# Varying a nanobody against AseR

The target is the bacterial HTH-type transcriptional repressor AseR: MGDTEKLARIFKALSVETRVRMIELLKRRPFCVNALARALEITPAAVSQHLRVLRGADIVKADKQGYYVHYQVKEETLADWNRTAKSLLEMNE

The starting nanobody, numbered sequentially along its chain: QLQLVESGGGLVQAGGSMRLSCAASRNIINYIMGWHRQAPGKQRELVAKILGSVAVYADSVKGRFTISRDNTKNTVYLQMNSLKVEDTAVYYCAADDVGTDEIYWGQGTQVTVSS

Predicted starting complex, target first:
């Protein structure tokens, strides 16, 4: 995947403030849907829909622990996104 | 048991500013910390809450109020600017334990905005 196409996919995933806030929370620790809903003051259904988008972008993963699914950021994907975005945003000679 | 003590309330003129503080008896890093308010004859309503760096505000206070936290002091703040008479209420600090769904409340501090 070329750098410009990859950047477009990254920014599309992050184009909604709620998903940016969700990433900030998930960077700290894993959360279930209900905890994210309480923290963000949105419905669990809305959280699930946002998580579907983030999972499709490969930035979060689901881990089933008994009755509850917990979500967390994929550290390797986050690092890759950081590197790709820095390449765009830095001034080149 | 988590204890919360609010301070900073009082009387202020409309258009003025006021800063509320909420000191917690223990580490608050894993709590959704928040401020609620209750005006006479009304139900308690959310004003703002924060977990980590993510803050949420009631529409009625957006742009005027700012919630923040100091991790080293286990303290949460509410900076209230451009105060209106309708902001008059008892303000309560709340801590929502993400893991247990228990909510802890402070005793409340009165904020009175005079015209």
């Amino acid at each position: 995947m070329g750098d410009t196409e990859k950047l477009a996919r990254i920014f599309k995933a992050l184009s909604v403030e709620t998903r940016v806030r969700m990433i900030e929370l998930l960077k700290r620790r894993p959360f279930c849907v209900n905890a994210l809903a309480r923290a963000l003051e949105i419905t669990p259904a809305a959280v699930s829909q946002h998580l579907r988008v983030l999972r499709g972008a490969d930035i979060v993963k689901a881990d089933k622990q008994g009755y509850y699914v917990h979500y967390q950021v994929k550290e390797e994907t986050l690092a890759d996104w950081n590197r790709t975005a820095k390449s765009l945003l830095e001034m080149n000679e | 048991q988590l204890q919360l003590v609010e301070s900073g309330g009082g009387l202020v003129q409309a258009g003025g500013s006021m800063r509320l503080s909420c000191a917690a008896s223990r580490n608050i890093i894993n709590y959704i910390m928040g401020w609620h308010r209750q005006a006479p004859g009304k139900q308690r309503e959310l004003v703002a809450k924060i977990l980590g760096s993510v803050a949420v505000y009631a529409d009625s206070v957006k742009g005027r109020f700012t919630i923040s936290r100091d991790n080293t002091k286990n303290t949460v703040y509410l900076q209230m600017n451009s105060l209106k008479v309708e902001d008059t209420a008892v303000y309560y600090c709340a801590a929502d334990d993400v893991g247990t769904d228990e909510i802890y409340w402070g005793q409340g501090t009165q904020v009175t905005v005079s015209s």

All structures and binding outcomes here are computed predictions, not measurements.

## Around the target's Arg38 and Arg29

Trial 1 puts asparagine in place of Asp97, a binder CDR3 residue that grazes the target's Arg38. Is this expected to raise or lower affinity?

Prediction: Neither. Asn97 stays just as peripheral, suggesting that this charge matters little. Asp97 is kept.

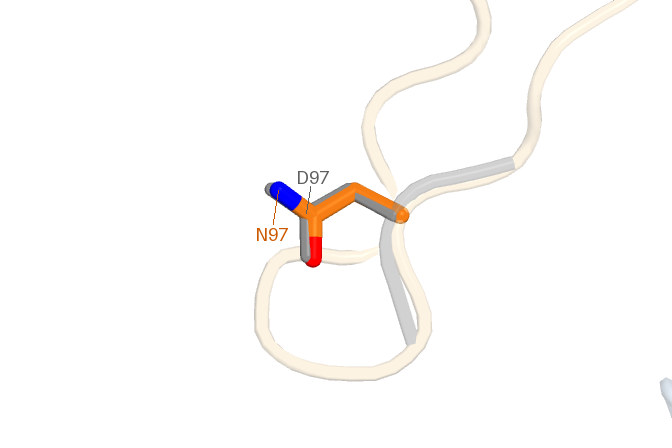
Asparagine (orange) in place of the binder's Asp97 (gray), with no target residue (blue in other close-ups) near enough to draw. The close-ups each come from a single predicted structure, whose polar contacts are dashed; the text goes by what most predictions agree on, which may be fewer bonds.

Trial 2 puts arginine in place of Lys49 in CDR2. The lysine forms a salt bridge with the target's Glu41 and a hydrogen bond to its Arg38 backbone. Is binding tighter, looser or the same?

Prediction: Far looser, with no reliable binding pose. The charge is preserved, so arginine's larger, flatter tip probably fits poorly. Lys49 stays.

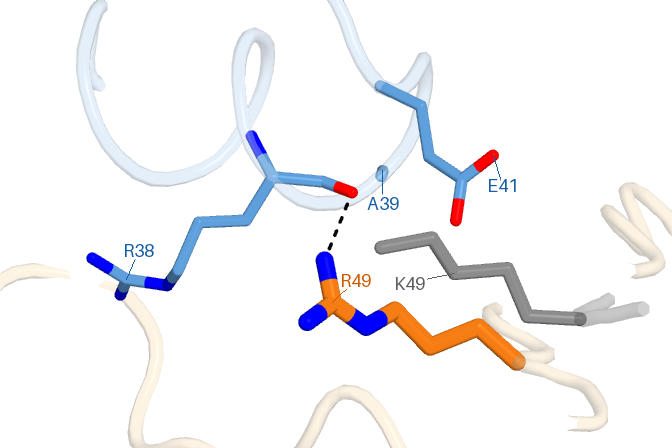
Arginine in place of Lys49, with target Arg38, Ala39 and Glu41.

Trial 3 puts aspartate in place of Asn30, a CDR1 residue just brushing the target's Arg29. How does binding change?

Prediction: It gets a boost, and Asp30 is carried forward. Contact with Arg29 remains marginal, while the binder's Asp96 now rests against target Arg38. Attraction between opposite charges may help even without close contact.

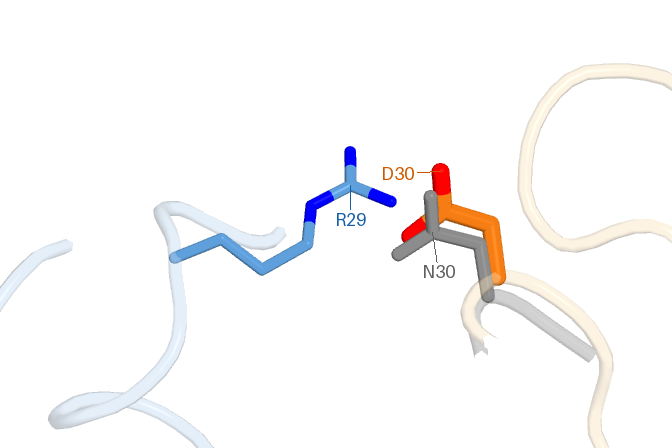
Aspartate in place of Asn30, with target Arg29.

## Where CDR2 and CDR3 meet the target

Trial 4 puts alanine in place of Val54, which lies in CDR2 against the target's Arg21 and Leu25. Is the binder likely to be stickier?

Prediction: No, far less sticky than the best design so far, and without a dependable pose. Alanine is probably too small to cover this patch of helix. Val54 stays.

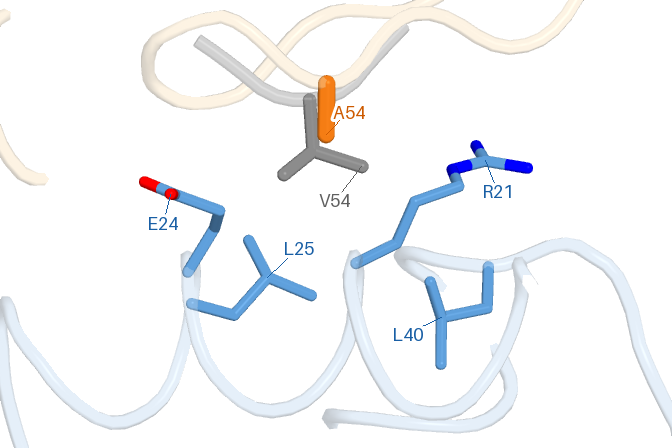
Alanine in place of Val54, with target Arg21, Glu24, Leu25 and Leu40.

Trial 5 puts glycine in place of Asp101, a CDR3 residue salt-bridged to the target's Arg38. Does this damage binding?

Prediction: It doesn't; binding improves, and Gly101 is carried forward. Glycine hardly reaches Arg38, but the binder's Asp97 gains a backbone hydrogen bond to it. A more flexible loop may settle better around the arginine.

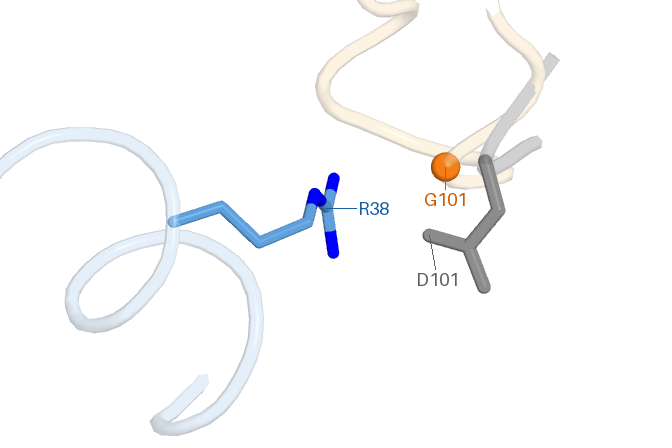
Glycine in place of Asp101, with target Arg38.

Trial 6 puts methionine in place of Val98 in CDR3. The valine leans on the target's Phe31 and makes a backbone hydrogen bond to its Arg38. Is binding tightened or loosened?

Prediction: Greatly loosened, by the look of it. Met98 keeps both contacts and reaches target Arg29, but the binder's Leu51 parts from target Ala39. The longer side chain may disturb nearby packing. Val98 stays.

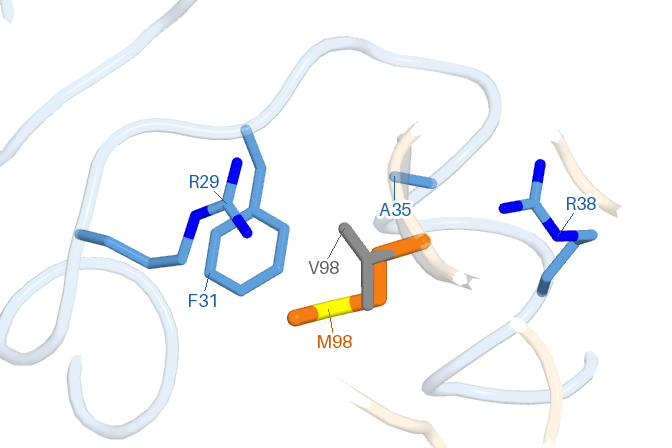
Methionine in place of Val98, with target Arg29, Phe31, Ala35 and Arg38.

## Along the target's helices

Trial 7 puts tyrosine in place of Ala55, whose backbone in CDR2 hydrogen-bonds to the target's Arg21. Should affinity rise or fall?

Prediction: It should stay about level, so Ala55 remains. The hydrogen bond survives, presumably because it needs no particular side chain. Elsewhere, the binder gains packing against target Glu41 and Arg29 and loses some against Ala39.

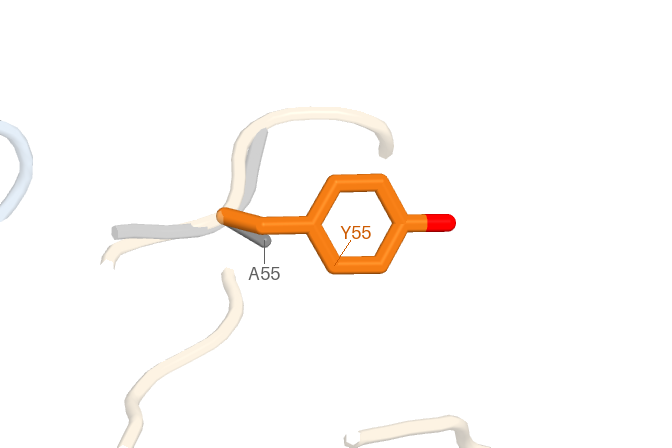
Tyrosine in place of the binder's Ala55, with no target residue near enough to draw.

Trial 8 puts aspartate in place of Val56, a CDR2 residue nestled against the target's Leu40. What is the verdict: tighter, looser or the same?

Prediction: Much looser, with no convincing pose. Pressing a charge against leucine probably costs favorable interactions with water and returns little. Val56 stays.

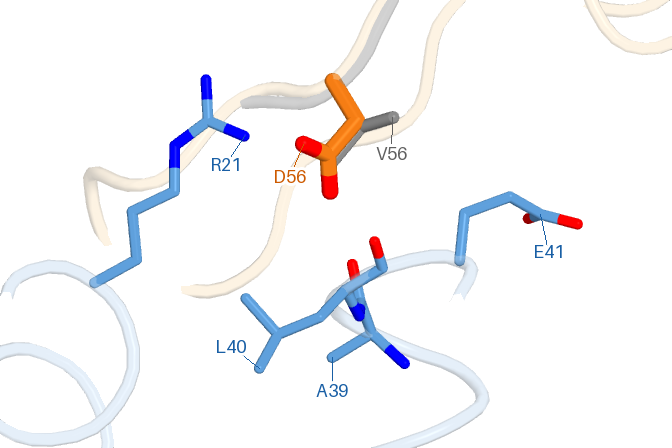
Aspartate in place of Val56, overlaid on the earlier pose, with target Arg21, Ala39, Leu40 and Glu41.

Trial 9 puts glutamate in place of Val54, the binder's contact with target Arg21 and Leu25. What happens to binding?

Prediction: It erodes severely, and the binder cannot be placed with confidence. Although an arginine is nearby, this spot seems to need compact nonpolar packing more than an opposite charge. Val54 is retained.

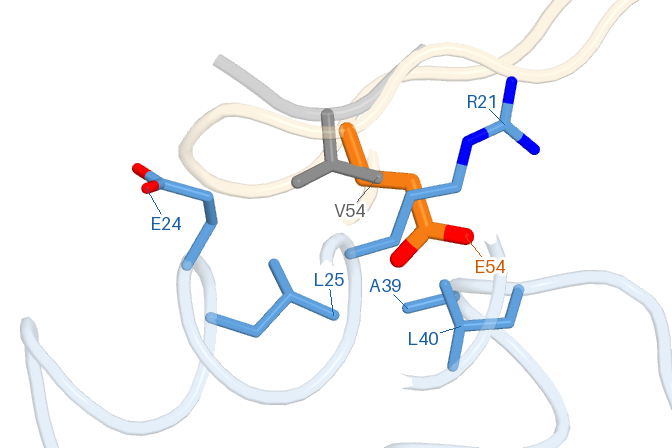
Glutamate in place of Val54, overlaid on the earlier pose, with target residues including Arg21, Glu24 and Leu25.

Trial 10 puts valine in place of Ile32, which sits in CDR1 against the target's Arg38 and Ala39. Is this likely to make the binder stickier?

Prediction: No, much less sticky, so Ile32 stays. Val32 holds Ala39 but loses Arg38. The binder's Ile29 gains a backbone hydrogen bond to target Arg28, but its Leu51 and Asp96 lose packing, and its Asp30 loses a salt bridge that had formed with target Arg29. One methyl group may support several surrounding contacts.

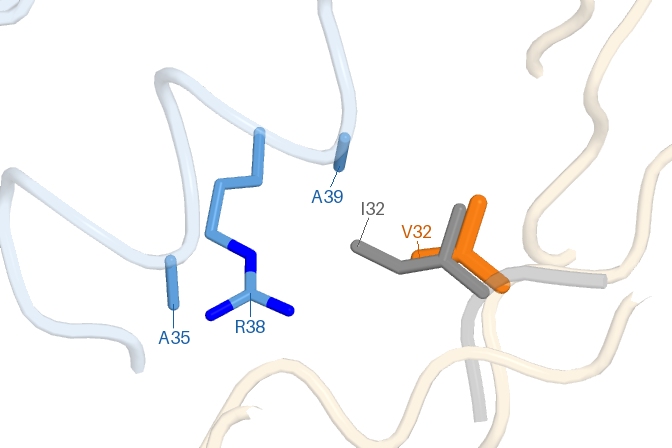
Valine in place of Ile32, with target Ala35, Arg38 and Ala39.

## Beside the target's Arg28 and Arg29

Trial 11 puts arginine in place of Gly52, a CDR2 residue that scarcely meets the target's Arg28. Does binding suffer?

Prediction: It doesn't; binding is stable, and Gly52 remains. Arg52 lies against target Leu25, Arg28 and Arg29, and the binder's Lys49 gains contact with target Ala39. Repulsion from Arg29 may cancel the benefit of the added packing.

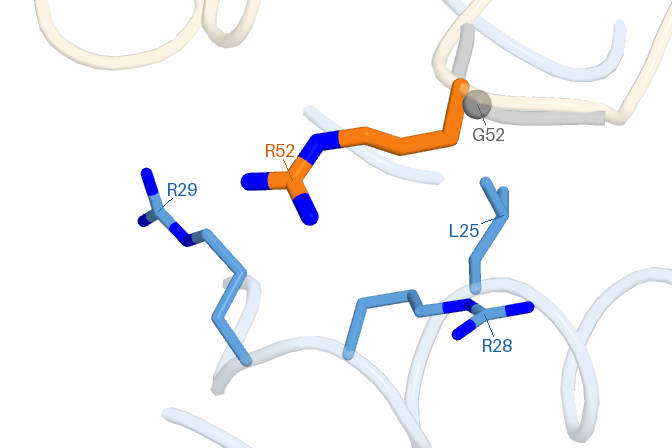
Arginine in place of Gly52, with target Leu25, Arg28 and Arg29.

Trial 12 puts aspartate in place of Gly52, the same binder residue at the edge of target Arg28. Does binding tighten or loosen?

Prediction: It appears to tighten, and Asp52 is carried forward. It rests on the target's Arg28 and forms a salt bridge with Arg29. The binder's Ile29 adds a backbone hydrogen bond to that same Arg29, and its Lys49 again meets target Ala39. The contrast with arginine points to complementary charge as the likely cause.

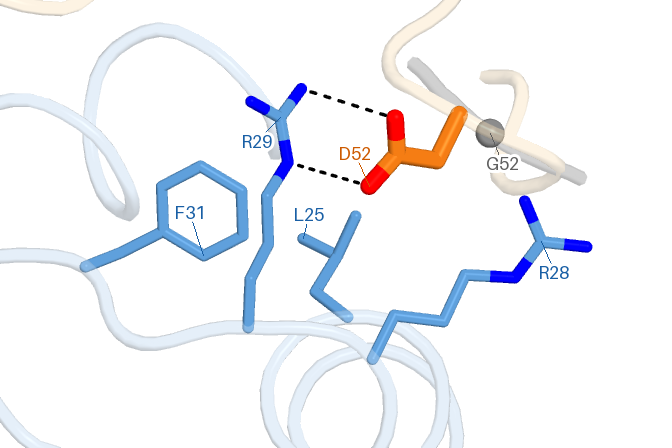
Aspartate in place of Gly52, with target Leu25, Arg28, Arg29 and Phe31.

## The nonpolar contacts and their rim

Trial 13 puts methionine in place of Val54, which in the best design so far touches target Arg21, Glu24 and Leu25. Is this expected to enhance or reduce affinity?

Prediction: Reduce it, sharply. The pose shifts and Met54 only skims Leu25. The binder gains contacts at target Arg29 and Cys32 but loses packing at Arg38, Ala39 and Glu41. Methionine is nonpolar but probably too long, and Val54 stays.

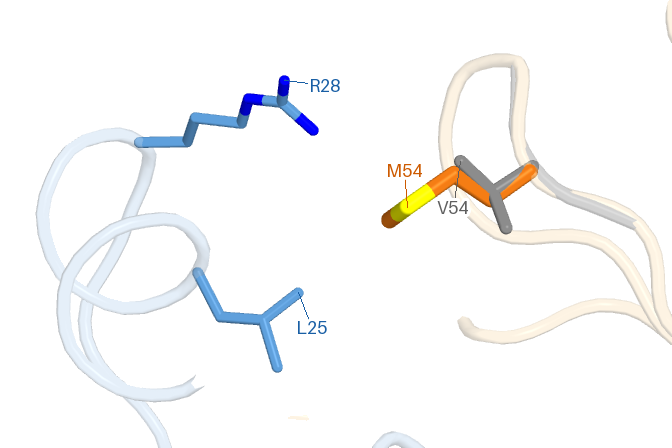
Methionine in place of Val54, the old binder overlaid on the new pose, with target Leu25 and Arg28.

Trial 14 puts alanine in place of Val98, the CDR3 contact with target Phe31 and Arg38. Is binding tighter, looser or unchanged?

Prediction: Looser. The backbone hydrogen bond to Arg38 persists, but contact with Phe31 disappears, probably because alanine cannot reach the ring. Val98 is kept.

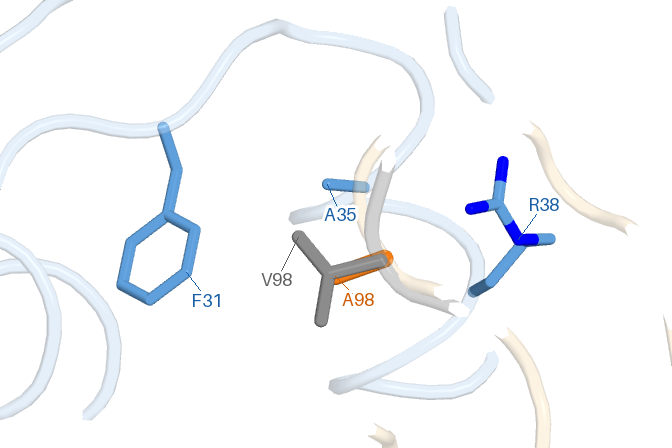
Alanine in place of Val98, with target Phe31, Ala35 and Arg38.

Trial 15 puts tryptophan in place of Val56, the binder's partner for target Leu40. Is a stickier binder likely?

Prediction: No, a far less sticky one. The pose shifts, with Trp56 against target Glu41 instead. The binder's Val98 gains contacts, while its Leu46, Lys49 and Leu51 lose some. The bulky ring likely pushes the binder out of position. Val56 stays.

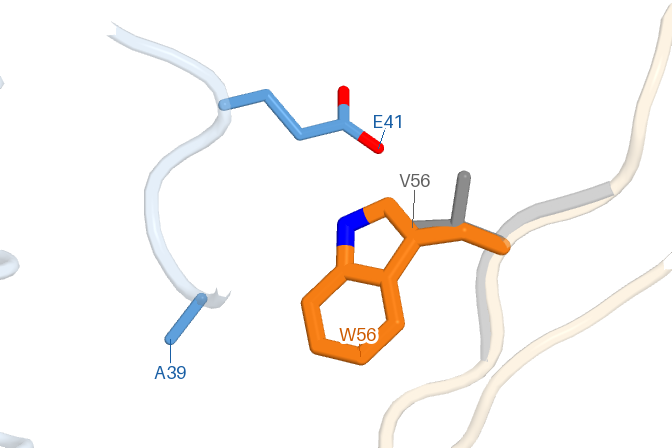
Tryptophan in place of Val56, the old binder overlaid on the new pose, with target Ala39 and Glu41.

Trial 16 puts threonine in place of Ile29, whose backbone in CDR1 hydrogen-bonds to the target's Arg29. Does this replacement harm binding?

Prediction: It doesn't; binding holds steady. Thr29 makes the same backbone bond, which may explain the tolerance. Ile29 remains.

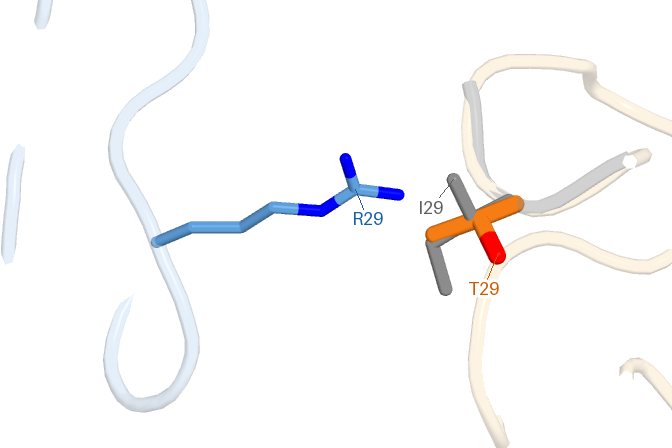
Threonine in place of the binder's Ile29, with target Arg29.

## The whole interface

The best design overall carries aspartate in place of Asn30, aspartate in place of Gly52 and glycine in place of Asp101. It is predicted to bind far better than the start, with a confidently modelled interface.

Its sequence: QLQLVESGGGLVQAGGSMRLSCAASRNIIDYIMGWHRQAPGKQRELVAKILDSVAVYADSVKGRFTISRDNTKNTVYLQMNSLKVEDTAVYYCAADDVGTGEIYWGQGTQVTVSS

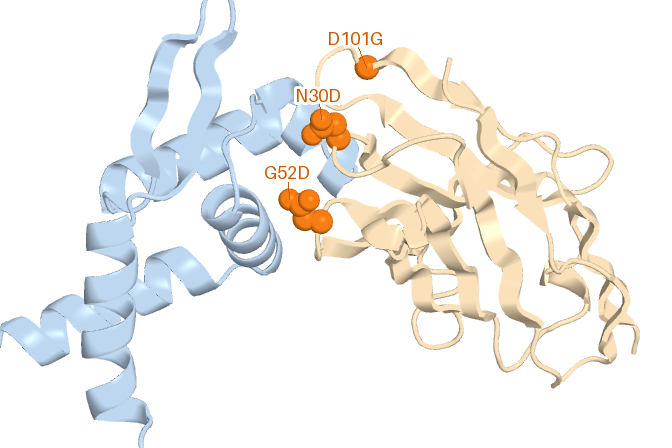
The final complex, with the target pale blue, the binder pale orange and side chains that differ from the start as orange spheres.

The predictions favor closely fitted nonpolar side chains on the binder: Val54 against the target's Arg21, Glu24 and Leu25, Val56 against its Leu40, Val98 against its Phe31, and Ile32 against its Arg38 and Ala39. The binder's Leu46 and Leu51 add packing, though neither is varied here.

They also favor well-placed charges. The binder's Asp30 and Asp52 pair with target Arg29, Asp96 with target Arg38, and Lys49 with target Glu41. Not every salt bridge earns its place, since glycine is preferred to aspartate at binder position 101. Binder positions 29, 55 and 97, whose hydrogen bonds to the target use the backbone, tolerate the replacements tried.

To preserve predicted binding, avoid shrinking the binder's Ile32, Val54 or Val98, enlarging any of the three contact valines, putting acids at positions 54 or 56, or using arginine in place of Lys49.